# Design review: a minibinder against indole-3-glycerol-phosphate synthase

The target was indole-3-glycerol-phosphate synthase from Actinomycetes.

Target sequence: MIAEVKRASPSAGSLATIADPAKLARAYEDGGARIISVLTEERRFHGSLDDLDAVRAAVSIPVLRKDFVVQPYQIHEARAHGADMLLLIVAALDQSALVSMLDRTESLGMTALVEVHTEQEADRALKAGAKVIGVNARDLTTLEVDRDCFARIAPGLPSNVIRIAESGSAAPVTCWRTPARALMRCWSVKVW

Starting binder: DLFDEALEYFKEQGFKLKEILKDDDDRIYWAKDPEDGEIYDLIWNKNYPEVVANPFLMVFYDDF

The two are predicted to dock like this:
């Protein structure tokens, strides 16, 4: 399981305030996480490279930098800040950029997590040489969720490719308030 | 306790709960839906009196 240090998301807005990302990451590692993902995108996720540094120093398991990587310097930057893994989003890159950035990621000793949403994007990831493919149920552009996405894509992937189901839940992220039991029922984890 | 009420709700819905952190400042549980494997990060902090249920984004295929 990959546990994620995330302060906000585009679909949900601000989430819980994280005062101490290192404490959170240690708790996730102790809880059995195999990888810690750190959002470093500032505008929509309120992440930072300082969070990546703090998490890297706090845990012994692999650390994934999660950001919108669209330029080569970001790959070098991730390595300089101690990332073991780097997110590459197929929907954000043309094929030549995807191939080039995947190669650069590997040449620096990191593992690329190549994110796809469709079968066509999965084919692109495979053609680029992806070894780890994450299936995101949420469309990057529309923010719509297709919960069957993983079940359609994952079985068609080669056995030598690691498959990750990225959560795309549309469930409300803030649902509990003092003292309203009725508000506790306005959210549903089963909105699917 | 509002957080305990949240935990009881997830138990009643059939979720598997795991305590990740509990101290004076923070409480964190993971709640896994057995039907689809969706995992929620249930977070409470003493400085923010609301309970937040954040969906986790990533599970290894072989963990199912």
């Amino acid at each position: 399981m990959i546990a994620e240090v995330k302060r906000a998301s585009p679909s949900a807005g601000s989430l819980a305030t994280i005062a101490d990302p290192a404490k959170l990451a240690r708790a996730y590692e102790d809880g059995g996480a195999r990888i810690i993902s750190v959002l470093t995108e500032e505008r929509r996720f309120h992440g930072s490279l300082d969070d990546l540094d703090a998490v890297r120093a706090a845990v012994s398991i692999p650390v994934l930098r999660k950001d919108f990587v669209v330029q080569p310097y970001q790959i070098h930057e991730a390595r300089a800040h101690g990332a073991d893994m780097l997110l590459l989003i197929v929907a954000a890159l043309d094929q030549s950029a995807l191939v080039s950035m995947l190669d650069r990621t590997e040449s620096l000793g990191m593992t690329a997590l190549v994110e796809v949403h469709t079968e066509q994007e999965a084919d692109r990831a495979l053609k680029a040489g992806a070894k780890v493919i994450g299936v995101n149920a949420r469309d990057l552009t529309t923010l719509e969720v297709d919960r069957d996405c993983f079940a359609r894509i994952a079985p068609g992937l080669p056995s030598n490719v690691i498959r990750i189901a990225e959560s795309g839940s549309a469930a409300p992220v803030t649902c509990w308030r003092t003292p309203a039991r009725a508000l506790m029922r306005c959210w549903s984890v089963k909105v699917w | 306790d509002l957080f305990d009420e949240a935990l009881e709700y997830f138990k009643e819905q059939g979720f598997k709960l795991k305590e990740i952190l509990k101290d004076d400042d923070d409480r964190i549980y993971w709640a896994k839906d057995p039907e689809d494997g969706e995992i929620y990060d249930l977070i409470w902090n003493k400085n923010y009196p609301e309970v937040v249920a954040n969906p986790f984004l990533m599970v290894f295929y072989d963990d199912f």

All structures and outcomes here were computed rather than measured, and real binding may differ.

## The binder's helix and sheet

The first variant changed the binder's tyrosine 9 to phenylalanine, valine 51 to isoleucine and asparagine 54 to isoleucine. On the target, the tyrosine had touched Trp176 and Trp187, the valine Trp176, and the asparagine Leu15. Against the starting design, the swaps appeared neutral for predicted binding and were dropped. The binder shifted, trading a backbone hydrogen bond with target Trp176 for one with Thr174, while its Phe9 met target Leu183, Met184 and Trp187. Gains and losses probably cancelled.

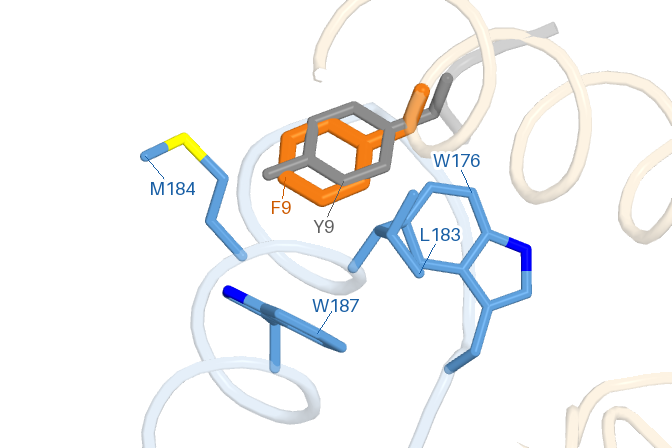
Tyrosine 9 (gray) to phenylalanine (orange), with target Trp176, Leu183, Met184 and Trp187 in blue. Each close-up shows one of several predicted models, with close polar atoms joined by dashes; a bond that most other predictions lack is treated as absent in the text.

Next came tyrosine 9 to methionine, aspartate 41 to tryptophan and alanine 53 to valine. The aspartate had hydrogen-bonded to target Tyr28, and the alanine had grazed target Val173. For modelled binding, the set was very harmful. No reliable complex emerged to explain why, though tryptophan may have been too bulky beside that target tyrosine.

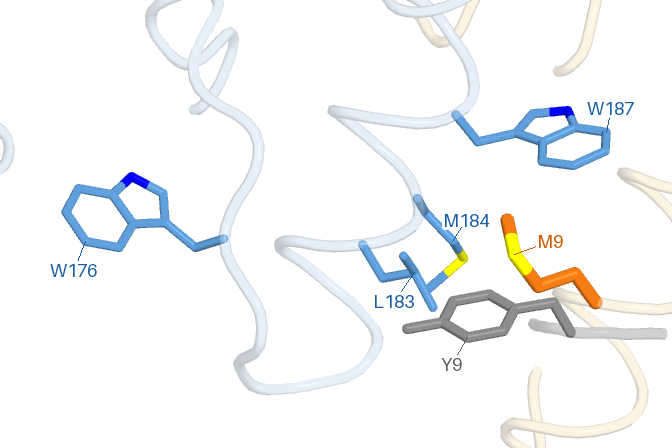
Tyrosine 9 to methionine, with target Trp176, Leu183, Met184 and Trp187.

Alanine 6 to valine was paired with glutamate 38 to phenylalanine. The alanine had rested against target Trp176, and the glutamate had hydrogen-bonded to the backbone of target Ser169. The target was predicted to find this an essentially unchanged partner, so neither swap was kept. In a shifted pose, binder Val6 had no steady contact and Phe38 only brushed target Glu166, so the added hydrophobic surface apparently went unused.

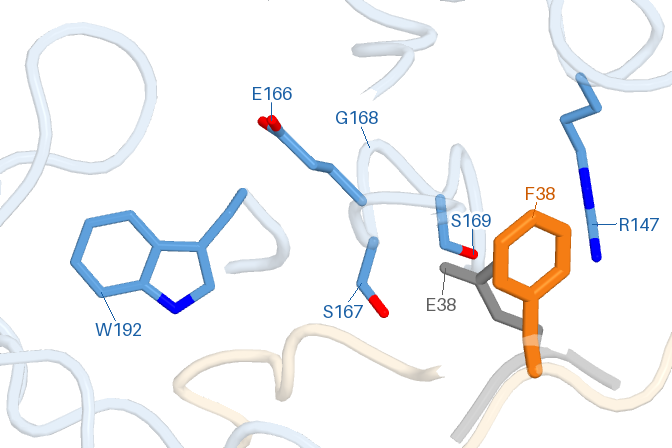
Glutamate 38 to phenylalanine, with target Glu166, Ser167, Gly168 and Ser169.

Glutamate 38 to phenylalanine was then combined with alanine 6 to isoleucine and isoleucine 20 to alanine. Binder Ile20 had leaned on target Ala27 and Tyr28. The computed verdict was severe impairment, and the binder could not be placed with confidence. Crowding at position 6 or lost packing at position 20 could have contributed.

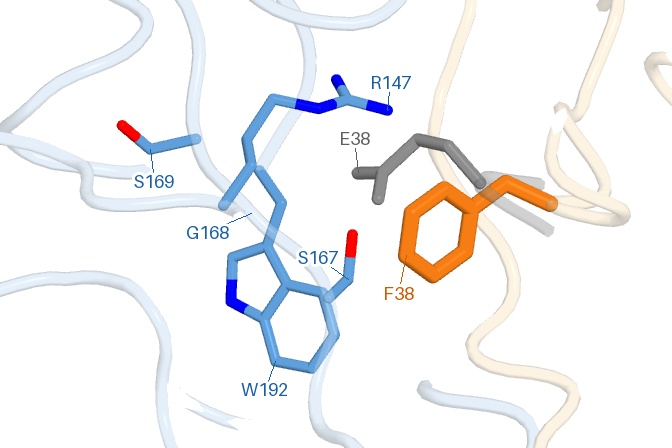
Glutamate 38 to phenylalanine, with target Arg147, Ser167, Ser169 and Trp192.

## The loops and outlying contacts

Another variant changed glutamine 13 to methionine and glutamate 50 to aspartate. The glutamine had lacked a steady partner, whereas the glutamate had formed a salt bridge with target Arg177. In the prediction, the pair appeared neutral. Binder Met13 found no partner either, and Asp50 lay against target Trp176 and Arg177 without the bridge, suggesting that this charge pair was dispensable.

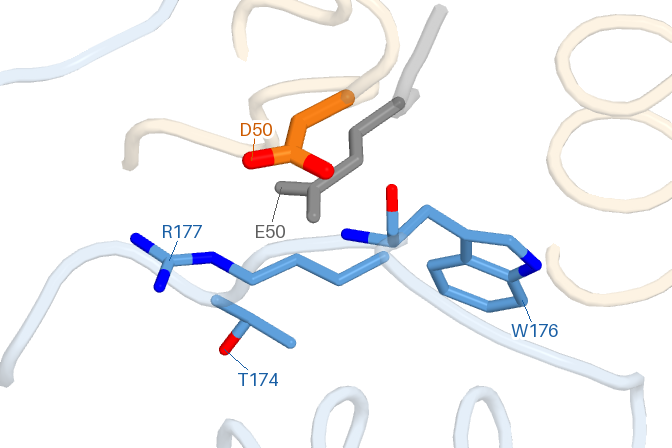
Glutamate 50 to aspartate, with target Thr174, Trp176 and Arg177.

Phenylalanine 56 to glutamine replaced a binder ring that had sat against target Ala3 and Tyr28. For predicted binding, the swap was inconsequential. The glutamine touched target Met1, Ala3 and Glu4 and hydrogen-bonded to Tyr28 and the Glu4 backbone. These polar bonds plausibly made up for the missing ring.

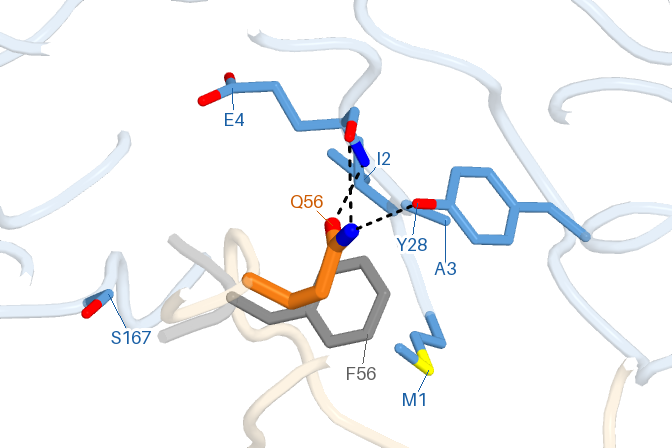
Phenylalanine 56 to glutamine, with target Met1, Ala3, Glu4 and Tyr28.

Glutamate 5 to aspartate came with lysine 18 to glycine. The glutamate had skimmed target Trp176 and Arg181, and the lysine had hydrogen-bonded to the backbone of target Gly31. The target was expected to find this a far looser partner. No dependable pose was available, but glycine removes the bonding side chain and can weaken a strand, while aspartate suits helices less well than glutamate.

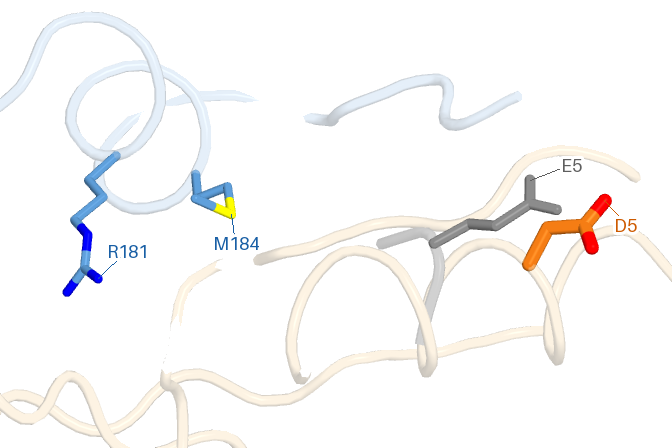
Glutamate 5 to aspartate, with target Arg181 and Met184.

Tyrosine 61 to glutamine altered the binder's tail, where the tyrosine had contacted target Phe150, Ala154 and Arg163. The modelled verdict was no appreciable change, leaving the starting design as the running best. The glutamine held no steady contact, and the contacts did not explain why that loss was tolerated.

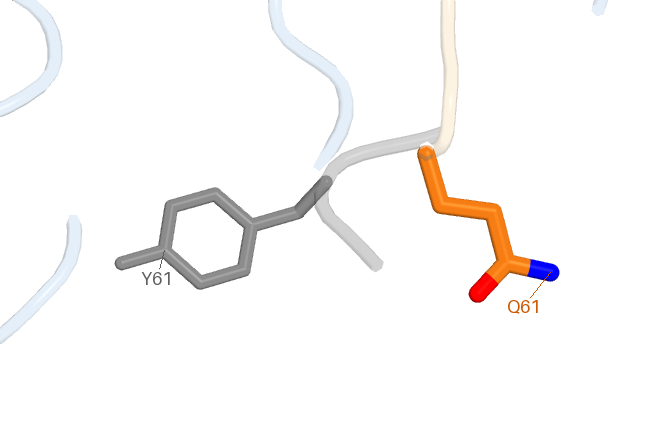
Tyrosine 61 to glutamine, with the old binder laid onto the new pose and no target residue near enough to draw.

## The binder's strands

Glutamate 38 to phenylalanine was next made alone, replacing the side chain that had bonded to target Ser169. It appeared to boost predicted binding and became the running best. The binder shifted, setting the new ring against target Ser167. Its Trp30 also reached target Ala33, and its Leu57 paired backbones with target Ile2. The benefit may have come from this wider reseating, which the companion swaps in the earlier variants perhaps prevented.

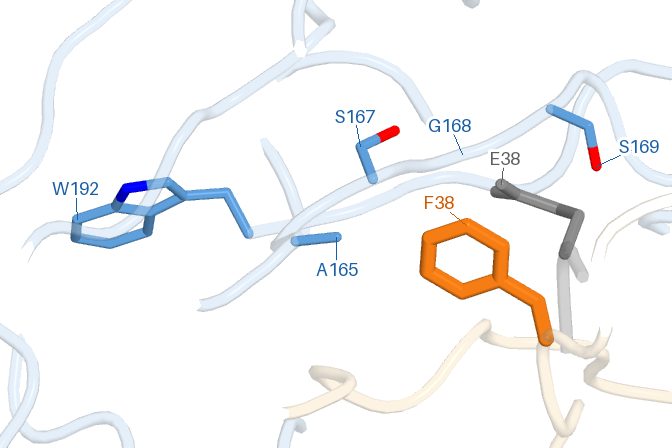
Glutamate 38 to phenylalanine, with target Ala165, Ser167, Gly168 and Ser169.

Onto that design went isoleucine 43 to leucine and leucine 57 to methionine. The isoleucine had grazed target Ala16 and Tyr28, and the leucine had lain against target Ile2, Ile164 and Glu166. For computed binding, the pair was beneficial, and both were carried forward. Binder Leu43 lightly touched target Leu24 and Tyr28, while binder Met57 kept the backbone pairing and its neighbours except target Ile164. A better steric fit was possible, but the contacts showed no clear cause.

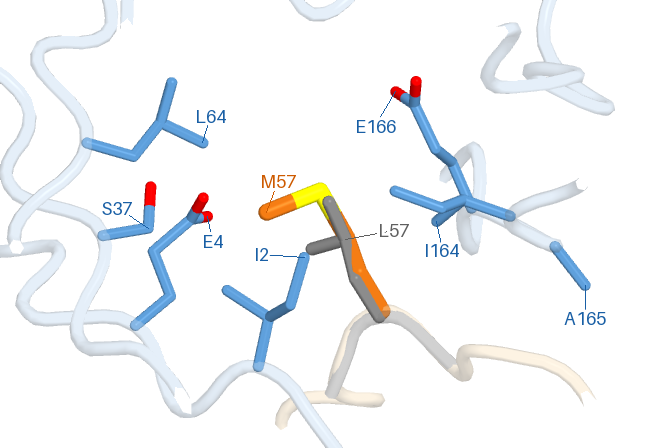
Leucine 57 to methionine, with target Ile2, Ile164 and Glu166.

Tryptophan 30 to phenylalanine shrank a binder side chain that had spanned target Met1, Tyr28, Gly31 and Ala33. The target was predicted to find this a looser partner, so tryptophan stayed. The smaller ring no longer reached Ala33, the pose moved, and binder Ile28 lost target Leu24. The broad indole probably helped seat the surrounding sheet.

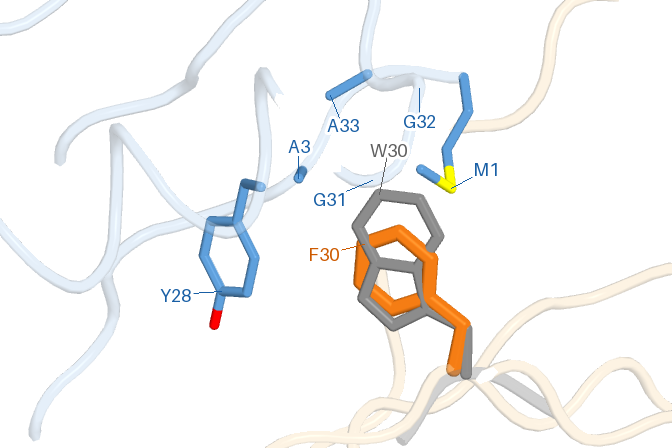
Tryptophan 30 to phenylalanine, with target Met1, Tyr28, Gly31 and Ala33.

## The binder's C-terminal segment and the loop before it

A further variant changed glycine 14 to alanine, phenylalanine 56 to serine and phenylalanine 60 to glutamine. In the running best, the glycine had no steady contact, binder Phe56 covered target Met1, Ile2, Ala3 and Tyr28, and binder Phe60 touched target Phe150 and paired backbones with Arg163. The predicted verdict was impairment, and the set was dropped. The serine made only glancing contacts, the alanine and glutamine held none, and binder Met57 lost its backbone bond to target Ile2. Serine may have been too short to compensate as glutamine had at position 56, but losing Phe60 could equally have mattered.

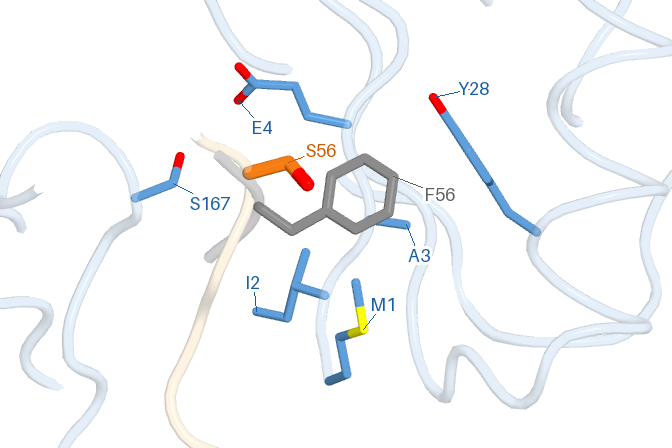
Phenylalanine 56 to serine, with target Met1, Ile2, Ala3, Tyr28 and Ser167.

Asparagine 54 to glutamate, valine 59 to isoleucine and tyrosine 61 to glutamine followed. The asparagine had brushed target Lys6 and Leu15, the valine had met target Ile2 and Ile164, and the tyrosine by now lacked a steady partner. Together they appeared to boost modelled binding and were kept. As the pose shifted, binder Glu54 formed a salt bridge with target Lys6, the isoleucine stayed on target Ile164, and the glutamine hydrogen-bonded to the backbone of target Val161. The new polar pairings were plausible contributors, though no swap was isolated on this background.

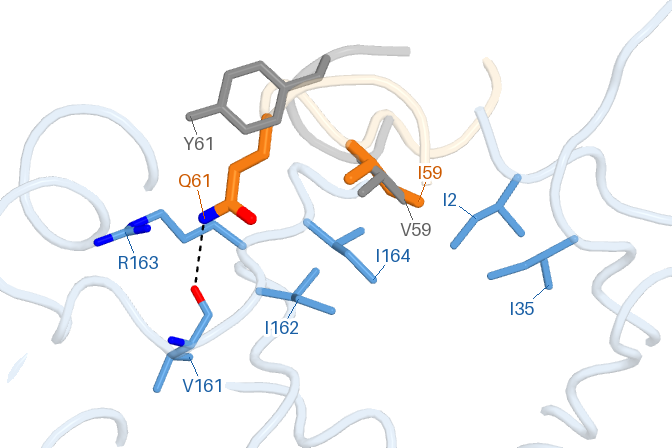
Valine 59 to isoleucine and tyrosine 61 to glutamine, with target Ile2, Val161, Arg163 and Ile164.

Then came tyrosine 9 to glutamate, tyrosine 48 to aspartate and aspartate 63 to methionine. Binder Tyr48 had rested on target Leu15 and Ala16, while binder Tyr9 and Asp63 had merely skimmed target Trp176 and Arg34, respectively. For predicted binding, the set was beneficial and became the running best. The glutamate lay against target Trp176, the new aspartate hydrogen-bonded to target Thr17, and the methionine reached target Ala165. Pairing a carboxylate with threonine and adding nonpolar contact at the tail may both have helped.

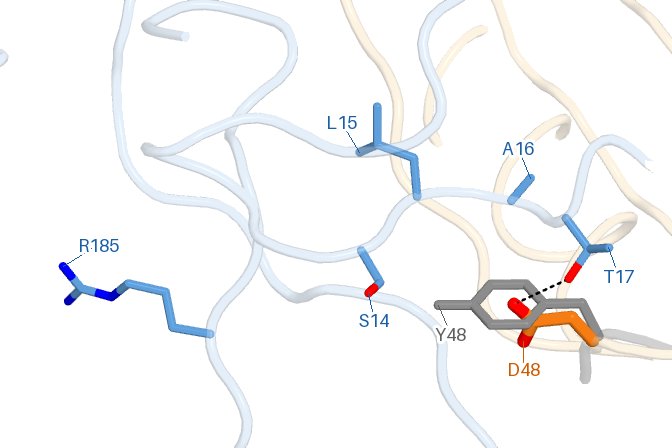
Tyrosine 48 to aspartate, with target Leu15, Ala16 and Thr17.

Isoleucine 59 to aspartate put a charge where the binder's strand had pressed against target Arg34 and Ile164. The target was expected to find this a looser partner, so isoleucine stayed. The aspartate only grazed target Ile162, Arg163 and Ile164, and the shifted binder lost contacts at target Trp176, Arg177 and Lys66. With no salt bridge to Arg34, the charge was probably a poor trade for hydrophobic packing.

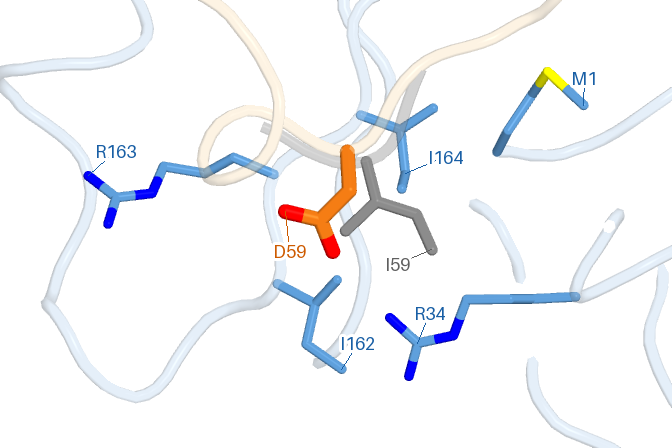
Isoleucine 59 to aspartate, with target Arg34, Ile162, Arg163 and Ile164.

## The whole interface

The best design carried the new residues Glu9, Phe38, Leu43, Asp48, Glu54, Met57, Ile59, Gln61 and Met63. It was predicted to bind far better than the start, with a confidently modelled interface.

Final binder: DLFDEALEEFKEQGFKLKEILKDDDDRIYWAKDPEDGFIYDLLWNKNDPEVVAEPFMMIFQDMF

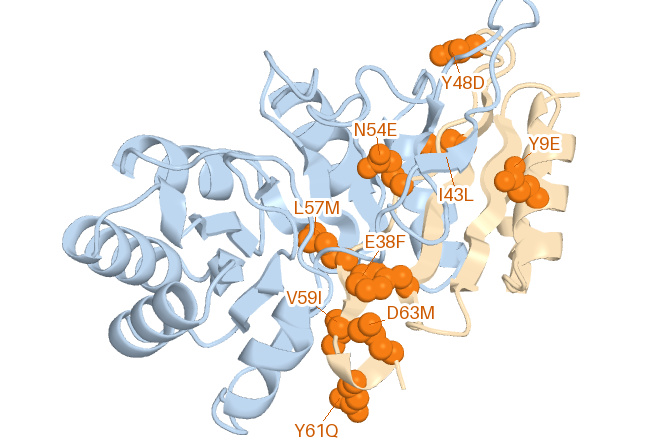
The final complex, with the target pale blue, the binder pale orange and the changed side chains as orange spheres.

On the evidence of single swaps, the predictions favored a binder with tryptophan at 30 against target Met1 and Tyr28, phenylalanine at 38 beside target Ser167, and a hydrophobic residue at 59 against target Ile164. Binder Met57, Met58 and Phe60 supported these by pairing backbones with target Ile2, Ala165 and Arg163. Grouped swaps gave less certain support to acidic residues at binder positions 48 and 54, facing target Thr17 and Lys6. Binder position 56 accepted either phenylalanine or a hydrogen-bonding glutamine in the starting design.

The predictions disfavored a smaller ring at binder position 30 and aspartate at 59. Glycine at 18, alanine at 20, tryptophan at 41, extra bulk at 6 and removal of both rings at 56 and 60 also warranted caution, although each was seen only alongside other swaps.